# Designing a nanobody against the regulatory protein ArsR

The nanobody covers a surface of ArsR from Fluviicola where helices lie beside a pair of strands. The helices offer a mix of aliphatic and polar side chains, the strands carry aromatic rings, and two threonines sit in the connecting loop. All structures and binding outcomes here are computed predictions, not assay results.

The target sequence: MRAIKPNNYTIEDFQVTIIGEAICHPARKRIVQLLKSNKNLTNTKLSKILNLSKPAITGHLLKLSEANIVDYKYTTHEFKIKLNTNGFNKMEQFIHEIKS

The starting nanobody: QVQLQESGGGLVQAGGSLRLSCAASGTISYIVVMGWYRQAPGKERELVAGISSNGRTKYADSVKSRFTISRDNAKNTVYLQMNSLKPEDTAVYYCAALLLEDDGGPYWGQGTQVTVSS

Predicted starting complex, target first:
């Protein structure tokens, strides 16, 4: 989250909009779907599947991570990219409120 | 390549506090996790605390509520505040960085000794 002067926007406004920005790209939408259906995806595999460079995939993953949609599991010997479906909660709540 | 420089270790009495620092330099783009591992003599290196690029933290059960990890993104530096230290916290503490572009394990610092006397 960037530093800003006080304004009329709430923390929740930014939480919702950062989720929107995170999925506002076809490649990032596809990455989310791939991570949901596949537990062993890496930067290298995503690069091959989507026909994008590894730096491009990294940039997309960082955008998703900033919105808490992607997380990382790590131990001494293990590093995995994981989907965090709870990262959508504020957007789901917003959409529910508008539709109800 | 990434270089990691730890500082802040030393000798402290049980119940005391220390603050570790780790600064990352070099090719530091796409570091997604920084953290601290420790290794006591005769034991395997174990995760102590980690912080992801999105700010999520993780702690070993043995250090929860006593240790706090934080990050200064402008300086590419992470800190480990260690309070209520116990003799069993005695170990070499290693800074680690995980990069998305490397499918392997983390890059390691050289380590800093923490010794907690009873």
């Amino acid at each position: 989250m960037r530093a800003i002067k006080p304004n009329n926007y709430t923390i929740e406004d930014f939480q919702v909009t950062i989720i929107g920005e995170a999925i506002c790209h076809p490649a990032r939408k596809r990455i989310v779907q791939l991570l949901k259906s596949n537990k062993n995806l890496t930067n290298t595999k995503l690069s091959k599947i989507l026909n994008l460079s590894k730096p491009a995939i990294t940039g997309h993953l960082l955008k998703l991570s900033e919105a808490n949609i992607v997380d990382y599991k790590y131990t001494t010997h293990e590093f995995k990219i994981k989907l965090n479906t709870n990262g959508f909660n504020k957007m789901e709540q917003f959409i529910h409120e508008i539709k109800s | 390549q990434v270089q990691l420089q730890e500082s802040g270790g030393g000798l402290v009495q049980a119940g005391g506090s220390l603050r570790l620092s780790c600064a990352a330099s070099g090719t530091i783009s796409y570091i997604v996790v920084m953290g601290w591992y420790r290794q006591a003599p005769g034991k395997e290196r174990e995760l102590v605390a980690g912080i992801s690029s999105n700010g999520r933290t993780k702690y070993a059960d043995s250090v929860k509520s006593r240790f706090t990890i934080s990050r200064d993104n402008a300086k590419n530096t992470v800190y480990l505040q260690m309070n209520s230290l116990k003799p069993e916290d005695t170990a070499v503490y290693y800074c680690a960085a995980l990069l998305l572009e490397d499918d392997g394990g983390p890059y390691w610092g050289q380590g800093t000794q923490v010794t907690v006397s009873s």

Numbering is sequential along each chain and follows no antibody scheme. At the start, the binder's CDR1 and CDR3 loops both span the helical patch around target Thr58 and the rings of target Tyr72, Tyr74 and Phe79. CDR2 reaches target Ser65 and Asp71, while the framework meets target Tyr74, Thr75 and Thr76. Each round alters the best design so far, and every substitution is in the binder.

1. Is Glu101→Met in CDR3 a gain or a loss for predicted binding? Seemingly neither. Both residues hydrogen-bond to target Lys54 through their backbone, which may be why the side chain can be exchanged. Methionine adds packing against target Lys54 and Pro55 without a clear benefit, so glutamate stays.

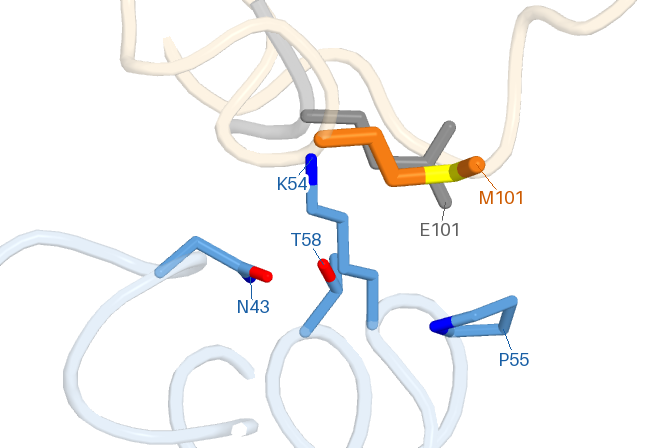
Glu101→Met near target Lys54, Pro55 and Thr58, with the old side chain gray, the new one orange and target residues blue. Dashes in these pictures mark polar contacts in a single prediction; only those that persist from model to model count as bonds in the text.

2. With Val33→Leu in CDR1, is the nanobody expected to hold onto the target as well as before? No, far less well. Valine rests against target Tyr72 and Tyr74, whereas the leucine variant has no reliable bound arrangement. The space beside these rings may be too tight for a longer side chain.

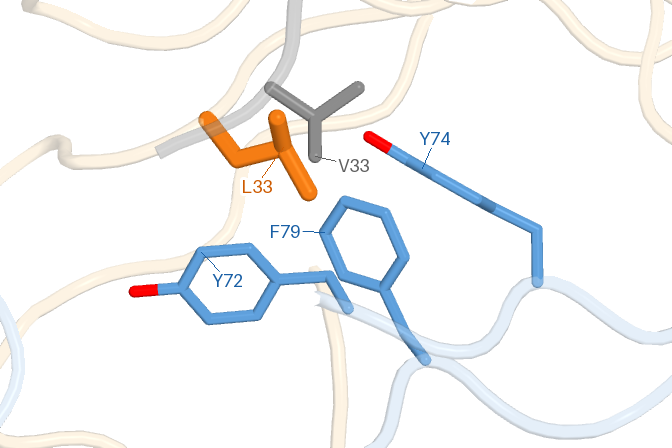
Val33→Leu beside target Tyr72, Tyr74 and Phe79.

3. How do Gly55→Asp in CDR2 and Leu100→Tyr in CDR3 affect the computed favourability of binding? It goes down sharply. Binder Gly55 has no lasting contact, but Leu100 nestles among target Thr58, Leu61, Tyr72, Phe79 and Ile81. The variant cannot be placed with confidence. A bulky, polar-tipped ring may fit this largely hydrophobic patch poorly, though losing glycine's flexibility could also matter.

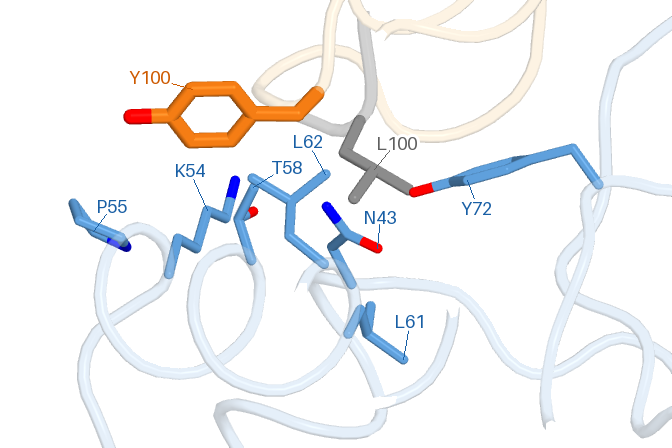
Leu100→Tyr with target residues including Thr58, Leu61, Leu62 and Tyr72.

4. Is the effect of the framework substitution Lys58→Ile on predicted affinity positive, negative or null? Strongly negative. Lysine lies against target Tyr74, and with isoleucine no convincing complex emerges. A flexible chain with a polar end probably suits this tyrosine's surroundings better than a branched, wholly nonpolar one.

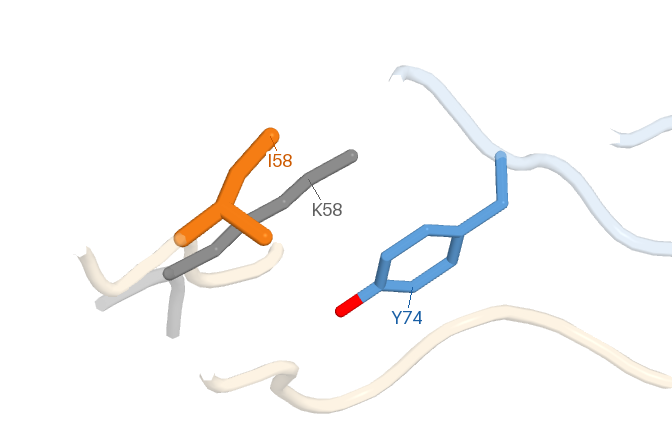
Lys58→Ile next to target Tyr74.

5. Would you call Leu100→Phe in CDR3 a gain or a loss for binding? A loss, by prediction. Leucine bridges the target's helix and strands, from Leu61 to Phe79 and Ile81, while the phenylalanine variant's placement is uncertain. Both side chains are hydrophobic, so size or shape is the likely difficulty.

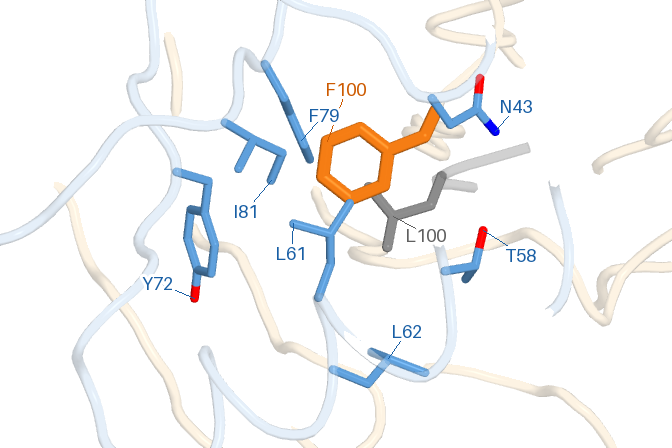
Leu100→Phe among target Thr58, Leu61, Tyr72, Phe79 and Ile81.

6. Does the modelled nanobody keep its hold after Val33→Ala in CDR1? No, it holds much less well. Valine's packing on target Tyr72 and Tyr74 gives way to a poorly defined complex. Alanine presumably leaves a gap, which together with the leucine result suggests a narrow size requirement.

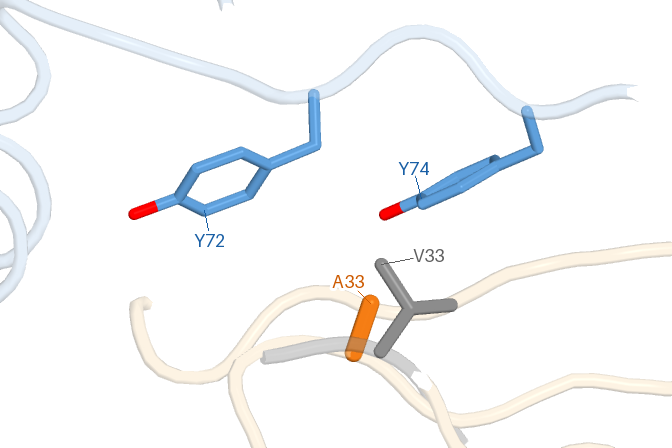
Val33→Ala beside target Tyr72 and Tyr74.

7. What does Gly50→Ala in CDR2 do to the predicted favourability of binding? It lowers it greatly. Glycine only grazes target Tyr74, yet one added methyl group leaves the nanobody without a dependable position on the target. Having no side chain here may be what makes room for the tyrosine.

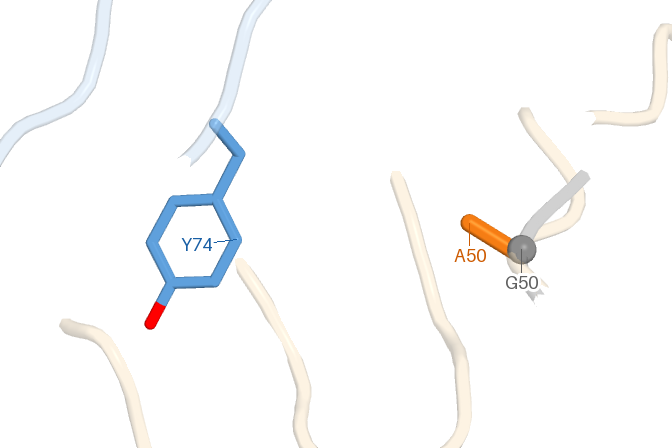
Gly50→Ala next to target Tyr74.

8. Is the joint effect of Ser52→Thr in CDR2 and Leu98→Val in CDR3 on computed affinity positive, negative or null? Positive. Serine brushes target Asp71, Tyr72 and Tyr74, and threonine only Tyr72. Valine keeps leucine's packing on target Phe79 but gives up Tyr74. Elsewhere, binder Asn54 trades packing on target Ser65 for another hydrogen bond to it, and binder Val33 loses target Tyr72. These contacts do not readily explain the gain, and neither substitution can be credited alone. Both are carried forward.

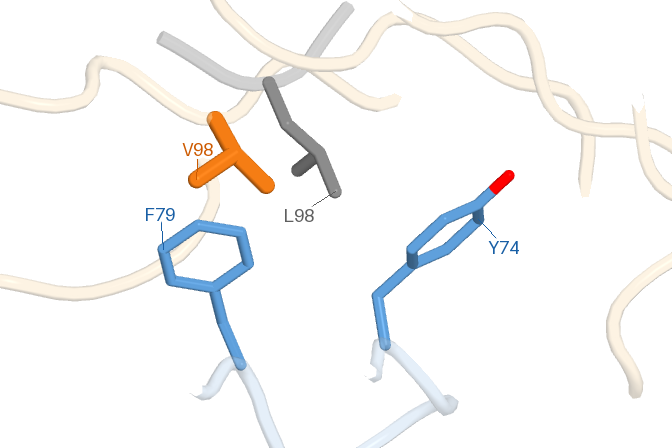
Leu98→Val near target Tyr74 and Phe79.

9. Do Leu100→Val and Asp103→Glu, both in CDR3, amount to a gain or a loss for predicted binding? Seemingly a large loss. Beforehand, leucine contacts target Thr58, Leu61, Phe79 and Ile81, while aspartate touches target Thr42 and hydrogen-bonds to Thr44. Afterwards, no trustworthy binding mode appears. Valine may be too short for its patch, glutamate too long for its hydrogen bond, or both.

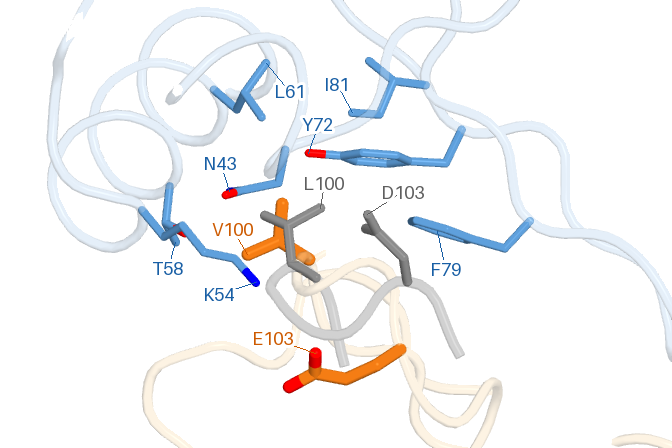
Leu100→Val and Asp103→Glu with target residues including Asn43, Thr58, Leu61, Phe79 and Ile81.

10. Is the variant with Val98→Tyr in CDR3 expected to hold on as well as before? Yes, and even better. Where valine reaches only target Phe79, tyrosine packs against both Tyr74 and Phe79 and hydrogen-bonds to the backbone of target Thr75. Binder Val33 also regains target Tyr72, and binder Trp108 meets target Thr76. A ring tipped with a hydroxyl seems well matched to aromatic neighbours beside an accessible backbone. Tyr98 joins the best design so far.

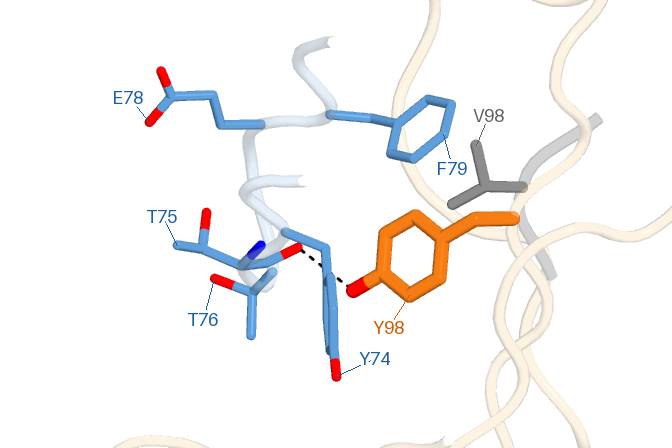
Val98→Tyr with target Tyr74, Thr75, Thr76, Glu78 and Phe79.

11. How does the computed favourability of binding respond to Leu99→Phe in CDR3? It is essentially unaffected. Either side chain merely skims target Phe79, so the larger ring apparently finds nothing more to bury. Leucine remains in place.

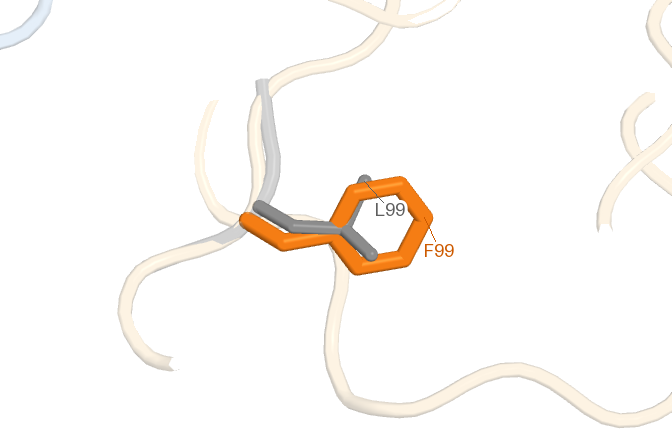
Leu99→Phe, with no target residue close enough to be drawn.

12. Is Val33→Met in CDR1 positive, negative or null for predicted affinity? Markedly negative. Methionine keeps valine's contact with target Tyr74 but loses Tyr72. Binder Tyr37, Arg56 and Lys58 also stop packing on target Thr75, Asp71 and Tyr74, respectively, although binder Asp103 gains a hydrogen bond to target Thr42. The longer chain probably shifts the whole binding face.

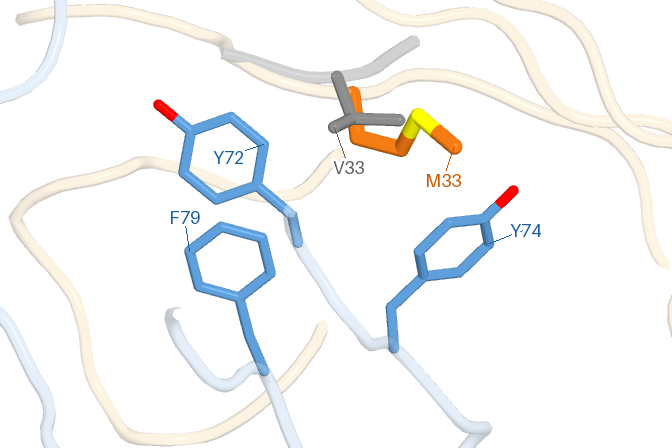
Val33→Met beside target Tyr72, Tyr74 and Phe79.

13. In your view, are Tyr30→His in CDR1 and Gly50→Leu in CDR2 a gain or a loss for binding? The prediction is a heavy loss. Tyrosine covers target Thr58 and Leu62, and histidine only Thr58. Leucine presses on target Tyr74, which glycine hardly reaches. Binder Leu100 and Asp103 gain contacts, but binder Tyr37 and Arg56 lose packing on target Thr75 and Asp71, and binder Asn54 loses a hydrogen bond to target Ser65. Crowding at position 50 would agree with round 7, though histidine may contribute.

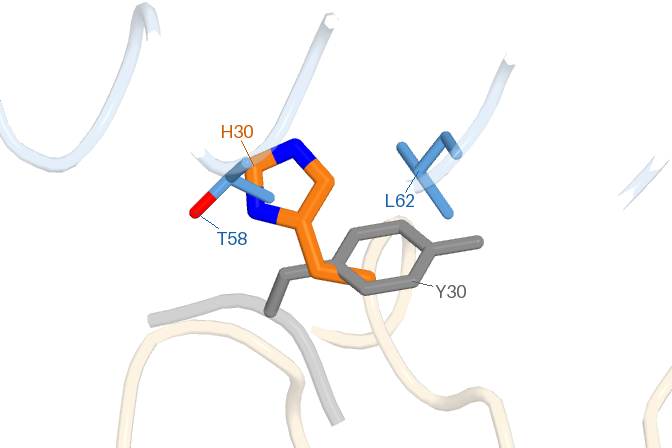
Tyr30→His near target Thr58 and Leu62.

14. With Gly50→Tyr in CDR2, does the modelled nanobody hold on as firmly as before? No, far less firmly. Glycine sits at the very edge of target Tyr74, and with a ring in its place no credible complex forms. Alanine, leucine and tyrosine all point to a space that needs to stay open.

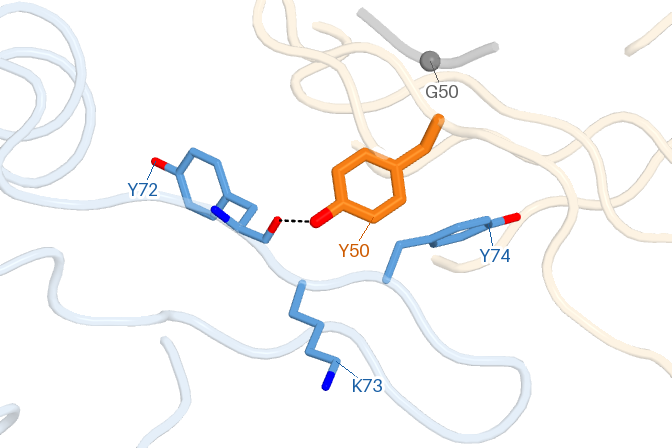
Gly50→Tyr near target Tyr72, Lys73 and Tyr74.

15. How is the predicted favourability of binding affected by Leu99→Asp in CDR3? It goes up. Leucine's faint touch on target Phe79 disappears and aspartate makes no consistent contact, so direct interactions do not explain the result. A charged residue may suit a solvent-facing position better than leucine or phenylalanine, or may help shape the loop. Asp99 is carried forward.

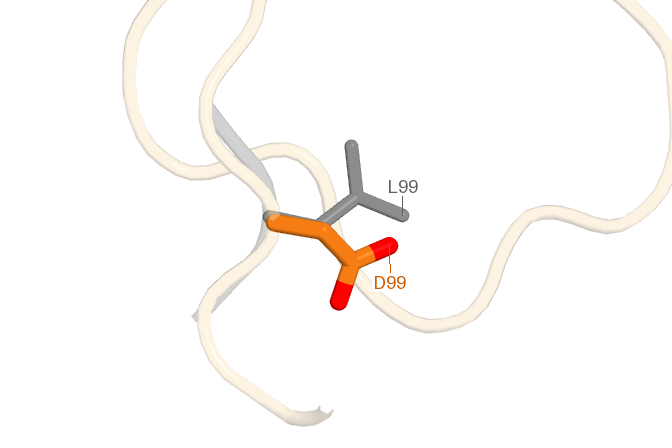
Leu99→Asp, with no target residue near enough to appear.

16. Taken together, are Tyr98→Leu and Glu101→Gly in CDR3 positive, negative or null for computed affinity? Strongly negative. Leucine still lies against target Tyr74 and Phe79 but cannot make tyrosine's hydrogen bond to target Thr75. Glutamate by now packs on target Lys54, Pro55 and Thr58 and hydrogen-bonds to Lys54 and Thr58, whereas glycine scarcely reaches Lys54. Binder Asn54, Arg56 and Pro106 lose contacts too. Either substitution, or both, could be responsible.

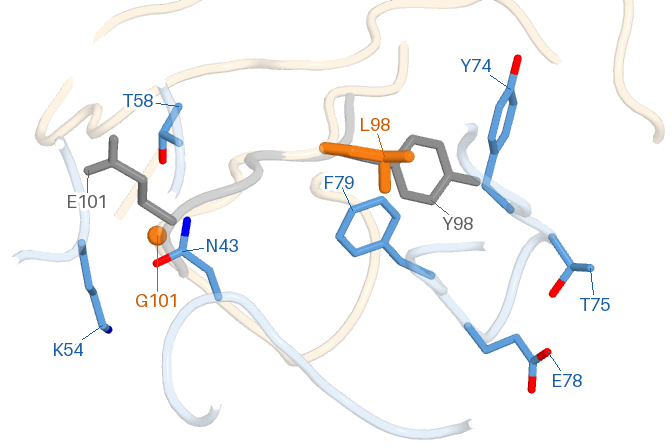
Tyr98→Leu and Glu101→Gly with target residues including Lys54, Thr58, Tyr74, Thr75 and Phe79.

17. Is pairing Tyr30→Phe in CDR1 with Lys58→Asp in the framework a gain or a loss for predicted binding? Seemingly a wash. Phenylalanine preserves the packing on target Thr58 and Leu62, and aspartate replaces lysine's packing on target Tyr74 with a hydrogen bond, which isoleucine could not offer. That bond may offset those lost from binder Tyr37 to target Thr75 and from binder Asn54 and Arg56 to target Ser65. Neither substitution is kept.

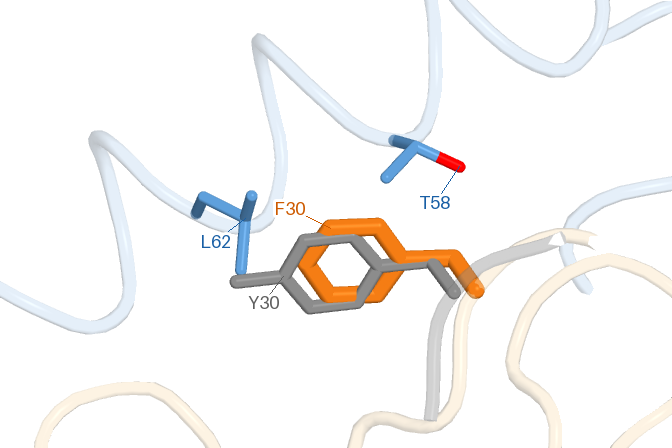
Tyr30→Phe near target Thr58 and Leu62.

The best design overall comes from round 15. It differs from the start by Ser52→Thr, Leu98→Tyr and Leu99→Asp, has a confidently modelled interface, and is predicted to bind far better.

Its sequence: QVQLQESGGGLVQAGGSLRLSCAASGTISYIVVMGWYRQAPGKERELVAGITSNGRTKYADSVKSRFTISRDNAKNTVYLQMNSLKPEDTAVYYCAAYDLEDDGGPYWGQGTQVTVSS

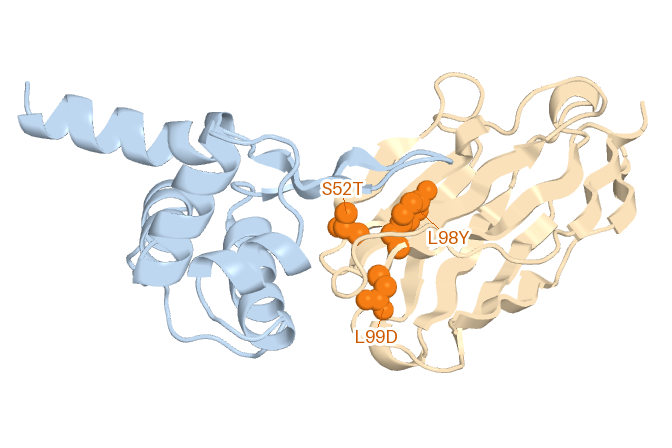
The final complex, with the target pale blue, the binder pale orange and the side chains that differ from the start as orange spheres.

Against this target, the predictions favour a close fit around its Tyr72, Tyr74 and Phe79. On the binder, that means valine at 33, glycine at 50, and a tyrosine at 98 that both packs and hydrogen-bonds. Leucine at 100 links the target's strands to its helix, and an aromatic ring at 30 covers target Thr58 and Leu62. Around this core, binder Tyr37, Asn54, Arg56, Glu101 and Asp103 supply hydrogen bonds, with Arg56 also forming a salt bridge to target Asp71.

The predictions also favour a polar residue at binder position 58 and aspartate at 99, while Thr52 is supported only as part of a pair. They argue against resizing Val33, adding a side chain at 50, placing a ring at 100, or removing the side-chain hydrogen bonds of 98 and 101 together.